Scientist: An arginine at the very tip of the target's chain marks this site, beside a helical surface of acidic and hydrophobic side chains. The target is a chorismate mutase domain-containing protein from Candidatus Nanohaloarchaea.

Its sequence is: MDIEEARRDIDQANKNIVSDVRDRMDAVLEIADRKGREDAEIRDREREEEVKQQFEDLYESKKLPPERGREMAELLIETAVDVQEEVLDR

The starting minibinder, of 88 residues, is: SREEEDRALIQTMRAVMKADLGWAFGEFKKAYRAVVEGGDEEEGRRRLEALLARVRREAEPEQAEEIVRRMREAFRFAIERGRALRAQ

This is the structural model for those sequences.
């Protein structure tokens, strides 16, 4: 595999990542719809810690730095909060 | 109620995302704010109808009608809330 081919693989991986972030956001909004939560209930700190731990473990399972997995989870959580706050901002 | 309004907004966002028309939610919020913040129901309705026409042109028919249904329902809450705020 030459460098150009590896760069195309990276580009495709980036697209897949964003597609999965969108799918994650769809699921977050489905949960919000089903639970009927208000702005004050957008955040669930206990659940957020579970997600951070999940990513830490997943990164470690792939021999990636676990602390970066936790940071990835934080970014996804804040993305979800940001989108929900924008949706509910009147 | 506040909960029903929030749910209608969530359902509207879900519909526009499913159709890959995320831009439409921002336009919907402009119509919504014209009513609630601006007190201008006619401007809000004008913006809404223009948006719905564009959605029907750009989305697949079944998805377009779902978006139209959701936006009309959520917009009703904007009208109700705008009127309630003016009555205070």
């Amino acid at each position: 595999m030459d460098i150009e081919e590896a760069r195309r693989d990276i580009d495709q991986a980036n697209k897949n990542i964003v597609s999965d972030v969108r799918d994650r956001m769809d699921a977050v909004l489905e949960i919000a719809d089903r639970k009927g939560r208000e702005d004050a209930e957008i955040r669930d700190r206990e659940r957020e810690e579970e997600v951070k731990q999940q990513f830490e473990d997943l990164y470690e399972s792939k021999k990636l730095p676990p602390e970066r997995g936790r940071e990835m989870a934080e970014l996804l959580i804040e993305t979800a909060v940001d989108v929900q706050e924008e949706v509910l901002d009147r | 109620s506040r909960e029903e309004e929030d749910r209608a907004l969530i359902q509207t966002m879900r519909a526009v995302m499913k159709a890959d028309l995320g831009w439409a939610f921002g336009e919907f919020k402009k119509a919504y704010r014209a009513v609630v913040e601006g007190g201008d129901e006619e401007e809000g309705r004008r913006r809404l109808e223009a948006l719905l026409a564009r959605v029907r042109r750009e989305a697949e028919p079944e998805q377009a009608e779902e978006i139209v249904r959701r936006m009309r329902e959520a917009f009703r809450f904007a009208i109700e809330r705008g009127r309630a705020l003016r009555a205070q």

Colleague: However plausible, the structures and binding effects here are computed, not measured. Each step makes changes to the incumbent, the best binder so far. Residues are the binder's unless we call them the target's.

Scientist: R7 in helix 1 salt-bridges target D33, K29 in helix 2 hydrogen-bonds to the backbone of target E86 and D89, and R81 in helix 4 lies against target R90. With R7L, K29R and R81K, does the binder become less sticky?

Colleague: Yes, it is predicted to be less sticky, so the start stays. L7 still touches target D33, but R29 only grazes its partners and K81 has no steady contact. The lost polar bonds may be the cost.

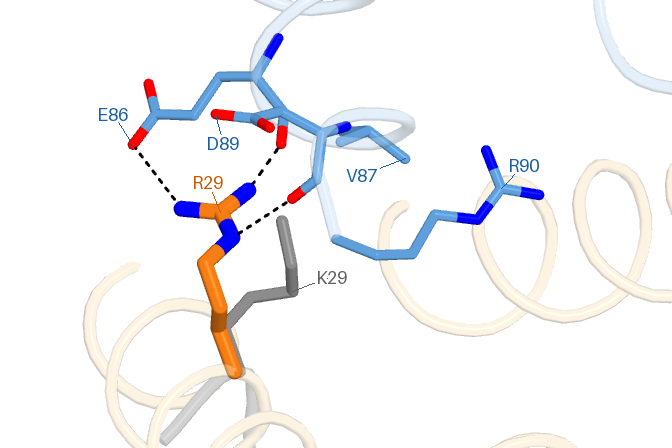
K29R is shown near target E86, V87, D89 and R90, with the old side chain gray, the new orange and target residues blue. Only one of the repeated predictions is pictured each time, with dashes for its possible hydrogen bonds; the description keeps to bonds found in a majority of the models.

Scientist: In helix 1, E5 pairs with target R90, L9 touches target L88 and R90, and M17 covers target R22, M25 and L29. How do E5Q, L9R and M17R affect recognition?

Colleague: Predicted recognition suffers greatly, and no reliable binding mode emerges. Arginines probably suit these partly greasy, partly positive spots poorly.

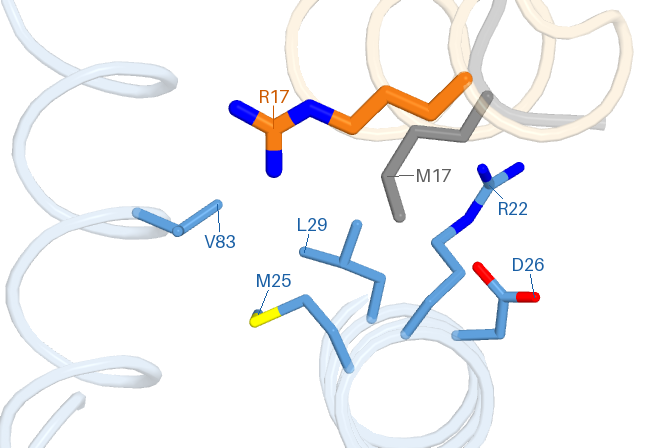
M17R, laid onto the earlier pose, sits near target R22, M25 and L29.

Scientist: D6 pairs with target R90, L9 meets target L88, and F25 in helix 2 leans on target V87. Predict complex formation with D6Y, L9H and F25L.

Colleague: It is predicted to be strongly disfavoured, with no dependable placement. Removing a salt bridge while altering two hydrophobic contacts may loosen the hold on the target's tail.

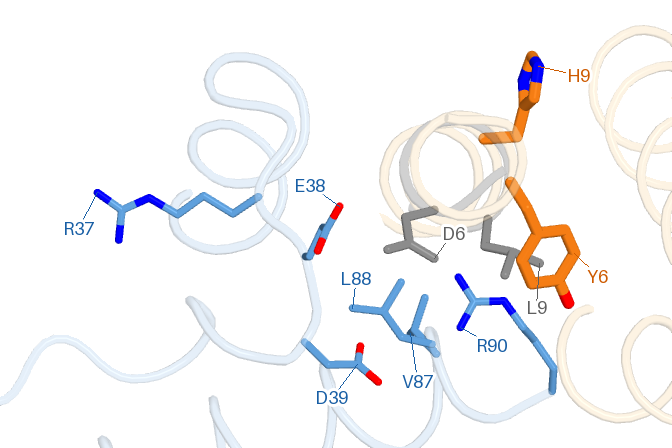
D6Y and L9H, laid onto the earlier pose, sit near target D39, L88 and R90.

Scientist: M17 lies over target M25, while Y32 in helix 2 rests on target R90, which E37 only brushes. Is the variant with M17F, Y32R and E37R an upgrade or a downgrade?

Colleague: A large predicted downgrade, leaving the binder's position uncertain. Repulsion from target R90 or the rigid ring at 17 could be responsible.

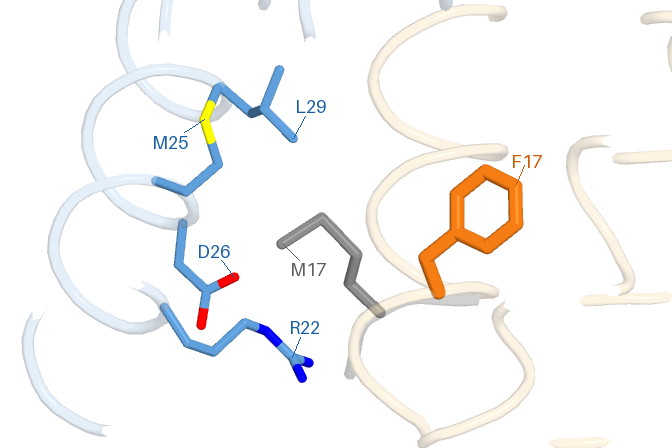
M17F is overlaid on the earlier pose beside target R22, M25 and L29.

Scientist: D6 salt-bridges target R90, and both R7 and R14 pair with target D33. Up, down or flat for D6L, R7A and R14L?

Colleague: Predicted binding goes far down, and no convincing complex forms. Helix 1 probably needs some of that charge pairing.

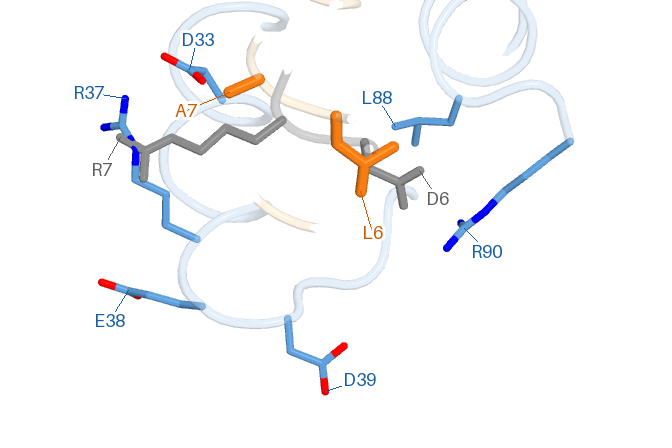
D6L and R7A appear with target D33, D39 and R90.

Scientist: D6 pairs with target R90, M13 touches target V87, and M17 covers target M25 and L29. Is the binder less sticky with D6R, M13R and M17W?

Colleague: Yes, far less in the prediction, which finds no settled arrangement. R6 may repel target R90, while charge at 13 and bulk at 17 may disrupt hydrophobic packing.

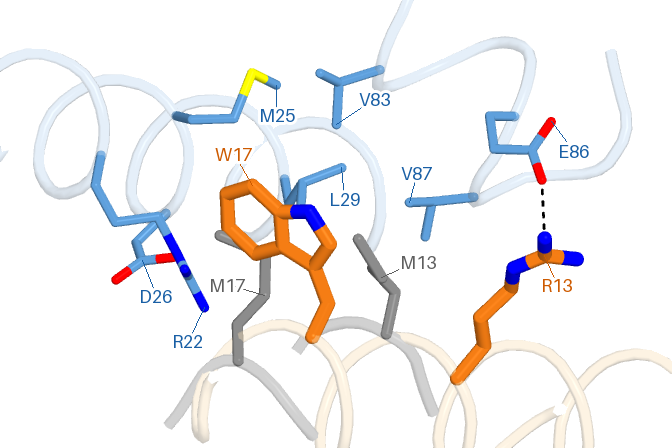
M17W and M13R are drawn with target M25, L29 and V87.

Scientist: L9 contacts target L88 and R90, and R33 in helix 2 just grazes target R90. What do L9V and R33K do to recognition?

Colleague: Modelled recognition suffers. K33 gains a salt bridge to target D89, but V9, D6 and I10 all lose contact with target L88. That packing may matter more than the added charge pairing.

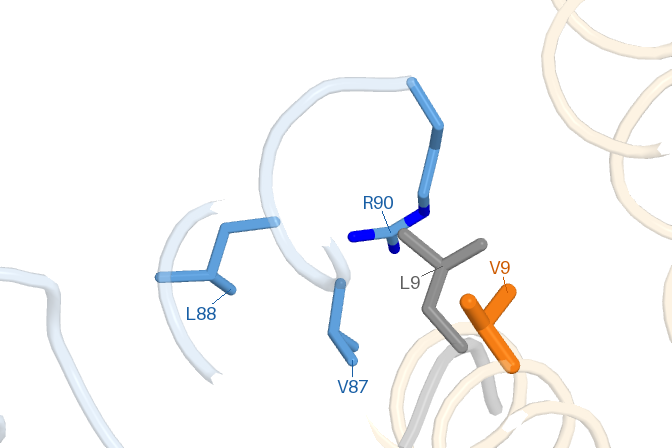
L9V is shown beside target V87, L88 and R90.

Scientist: R14 pairs with target D33, F25 touches target V87, and K29 bonds to the backbone of the target's tail. Predict complex formation with R14Q, F25Y and K29Q.

Colleague: It is expected to be disfavoured. Q29 keeps the backbone bonds, Y25 adds one to target V87, and Q14 hydrogen-bonds to target E30. Losing two positive charges near an acidic surface may outweigh those gains.

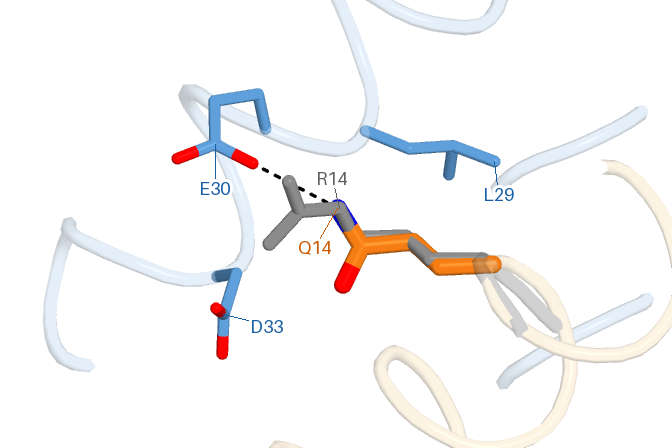
R14Q appears with target L29, E30 and D33.

Scientist: F25 rests on target V87, and K29 holds the backbone of target E86 and D89. Are F25L and K29L an upgrade or a downgrade?

Colleague: A steep computed downgrade, without a trustworthy pose. A leucine side chain cannot donate lysine's hydrogen bonds, and losing the ring at 25 may hurt too.

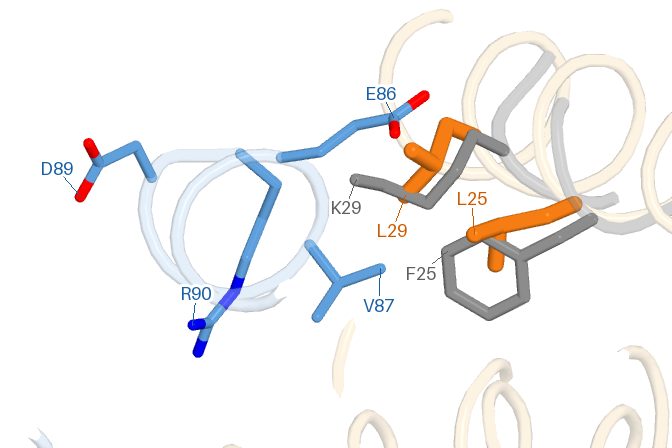
K29L and F25L are shown with target E86, V87 and D89.

Scientist: K18 in helix 1 hardly reaches target R22, and E37 only skims target R90. Up, down or flat for K18R and E37H?

Colleague: Up, by prediction, and this becomes the incumbent. R18 salt-bridges target D26 and H37 hydrogen-bonds to target D89, although E5 lets go of target R90. Engaging two marginal positions probably explains the gain.

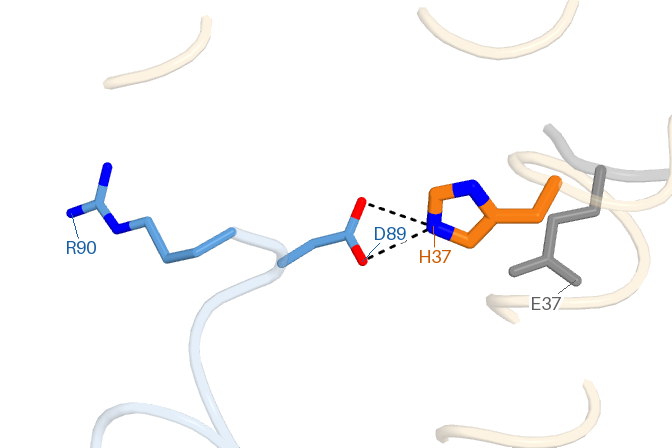
E37H is drawn beside target D89 and R90.

Scientist: I10 nestles among target L29, A32, D33 and L88, M17 touches target M25, and R81 now pairs with target D89. Do I10F, M17F and R81Y make the binder less sticky?

Colleague: Yes, much less as modelled, with no reliable docking. The rings may crowd helix 1's packing, and tyrosine cannot keep the salt bridge.

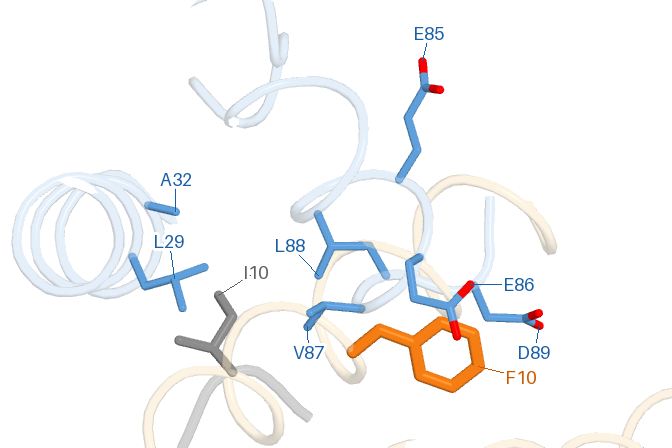
I10F, placed on the earlier pose, appears with target L29, A32 and L88.

Scientist: I10 fills that same patch, and D20, in a loop, pairs with target R22. How do I10Y and D20K affect recognition?

Colleague: Predicted recognition suffers badly, and the geometry is unresolved. Tyrosine may be too large, and K20 would likely repel target R22.

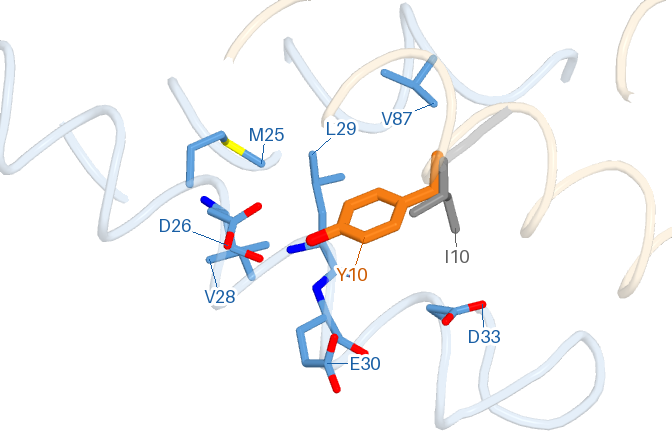
I10Y is overlaid on the earlier pose near target L29, D33 and V87.

Scientist: R2, at the start of helix 1, sits against the similarly charged target R37 and bonds to the backbone of target D89. Predict complex formation with R2D.

Colleague: It is predicted to be favoured, so R2D is carried forward. D2 forms a salt bridge and a backbone hydrogen bond with target R90, and E5 regains its pairing there. The reversal apparently trades repulsion for attraction.

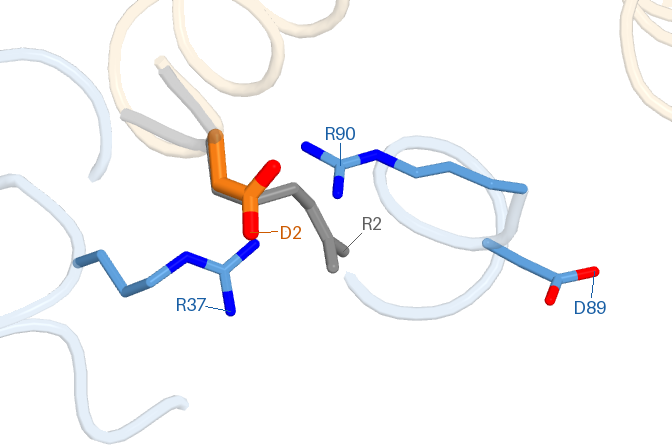
R2D is shown with target R37, D89 and R90.

Scientist: I10 still contacts target L29, A32, D33 and L88. Is I10F alone an upgrade or a downgrade?

Colleague: A predicted downgrade. F10 reaches target Q84 and V87 but leaves target D33, and M17 slips off target R22. The patch seems to fit isoleucine better than a ring.

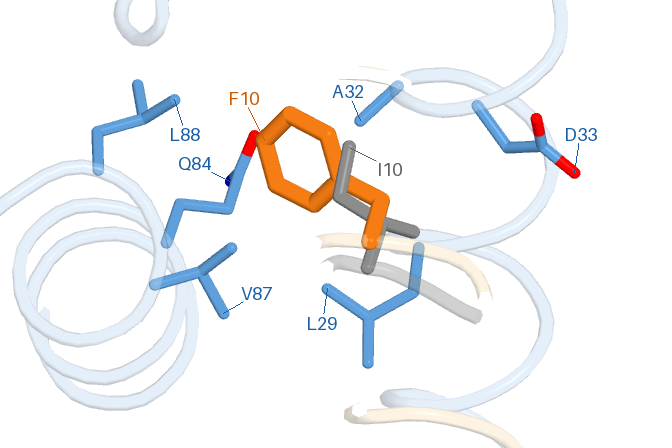
I10F lies among target L29, A32, Q84, V87 and L88.

Scientist: E5 pairs with target R90, M13 touches target L29 and V87, and R18 pairs with target D26. Up, down or flat for E5A, M13L and R18Y?

Colleague: Computed binding goes sharply down. L13 keeps the same partners, but the salt bridges from 5 and 18 vanish, as does D2's to target R90. Those losses are the likelier cause.

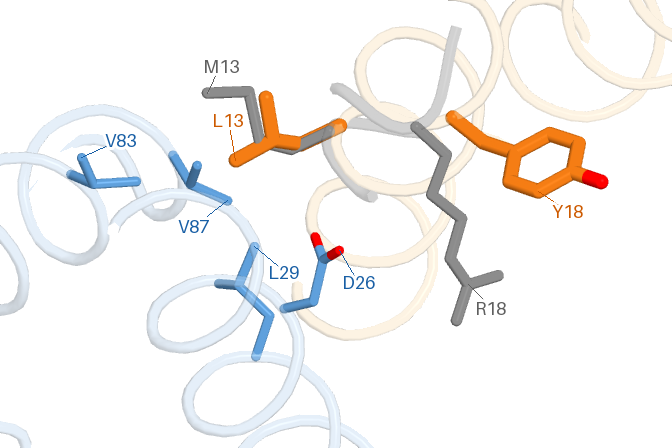
M13L and R18Y appear with target D26, L29 and V87.

Scientist: K29 hydrogen-bonds to the backbone of target E86 and D89. With K29N alone, is the binder less sticky?

Colleague: Yes, it is predicted to be far less sticky. N29 merely brushes target E86, and R18 loses target D26. Asparagine is probably too short to reach those backbone oxygens.

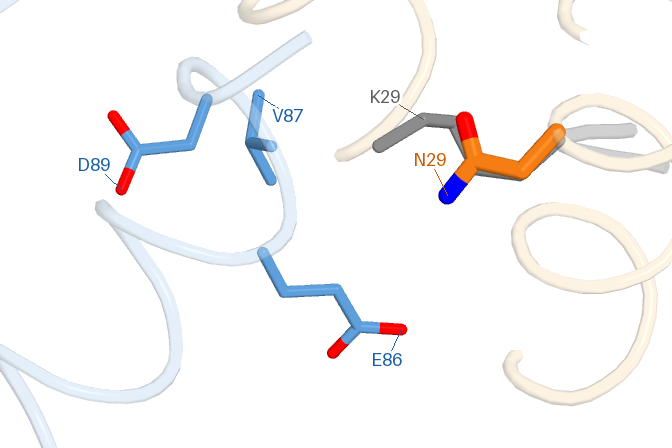
K29N is drawn near target E86, V87 and D89.

Scientist: Y32 and H37 both lie against target R90, with H37 also bonding to its backbone. What do Y32E and H37Y do to recognition?

Colleague: Modelled recognition suffers severely, with no credible pose. Glutamate could attract arginine, but perhaps cannot replace the ring's packing, and Y37 may not fit.

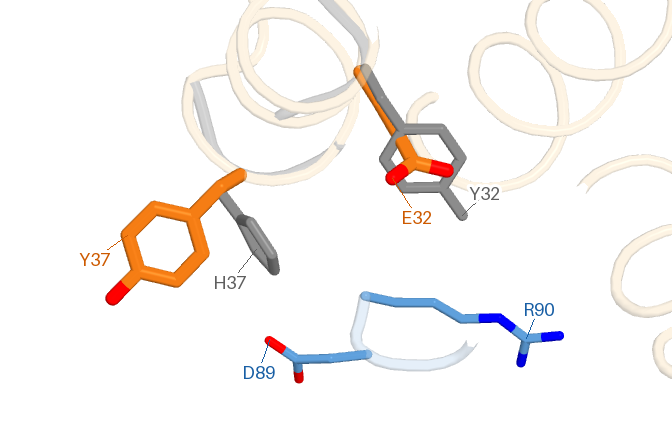
H37Y and Y32E, laid onto the earlier pose, appear with target D89 and R90.

Scientist: E5 salt-bridges target R90, while R81 presses against it despite their like charges. Predict complex formation with E5P and R81D.

Colleague: It is predicted to be disfavoured. D81 gains a salt bridge to target R90, but P5 only touches that residue and D2 loses its backbone bond there. Proline may also unsettle helix 1.

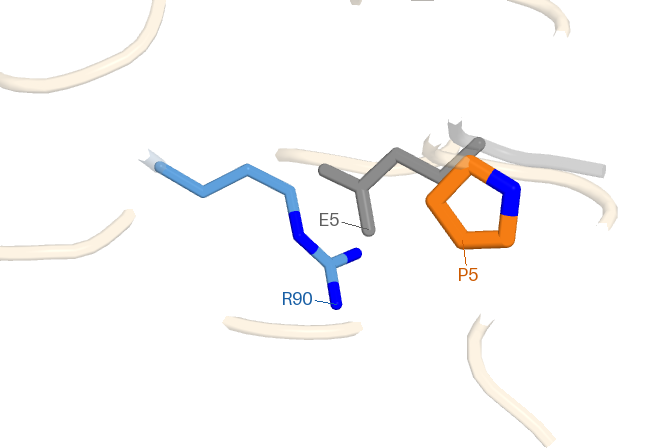
E5P is shown beside target R90.

Scientist: In helix 1, E3 touches target R37 and Q11 hydrogen-bonds to target D33. L52 in helix 3 has no lasting target contact. Are E3Q, Q11R and L52I an upgrade or a downgrade?

Colleague: A predicted upgrade, and the new incumbent. R11 salt-bridges target D33, while Q3 and I52 make no steady contact. The new pair is the likeliest reason, though no step isolates it.

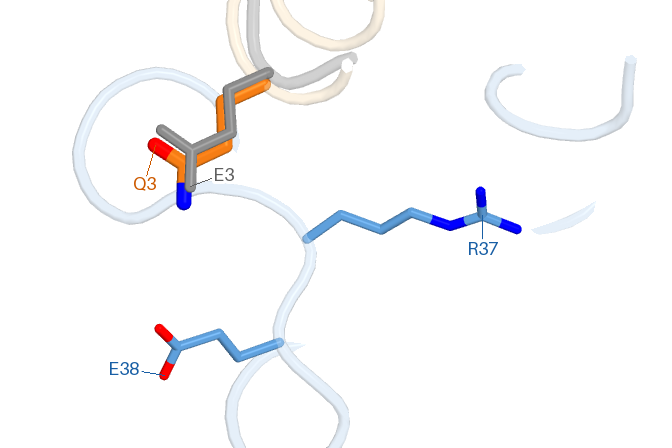
E3Q appears near target R37 and E38.

Scientist: Which design comes out best overall?

Colleague: That one, carrying R2D, E3Q, Q11R, K18R, E37H and L52I. It is predicted to bind far better than the start, with a confidently modelled interface.

Its sequence is: SDQEEDRALIRTMRAVMRADLGWAFGEFKKAYRAVVHGGDEEEGRRRLEALIARVRREAEPEQAEEIVRRMREAFRFAIERGRALRAQ

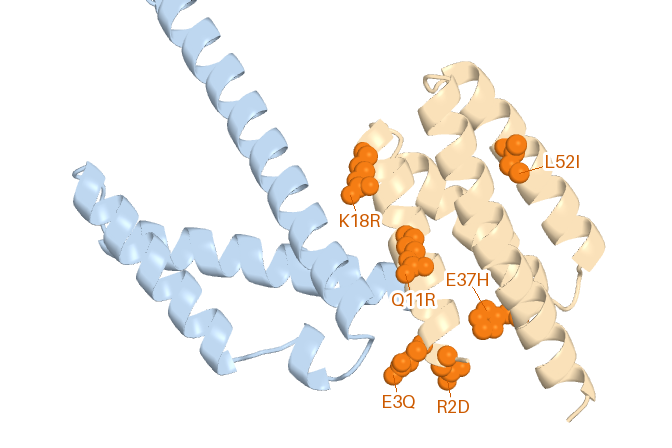
The whole final complex shows the target in pale blue and the binder in pale orange, with side chains that differ from the start as orange spheres.

Scientist: So what does this target want from a binder?

Colleague: The predictions favour a hydrophobic core flanked by matched charges. I10, M13, M17 and F25 cover target M25, L29, A32, V87 and L88. Arginines at 7, 11, 14 and 18 face target D26, E30 and D33. Acids at 2, 5 and 6 pair with target R90, against which Y32 and H37 rest, and D20 pairs with target R22. Position 29 favours lysine, which reaches the backbone of the target's tail.

Single changes argue against arginine at 2, phenylalanine at 10 and asparagine at 29. Grouped changes also warn, less certainly, against charges in the core, rings at 17, replacing L9 and stripping salt bridges. A new contact often fails to improve the prediction when established ones are lost with it.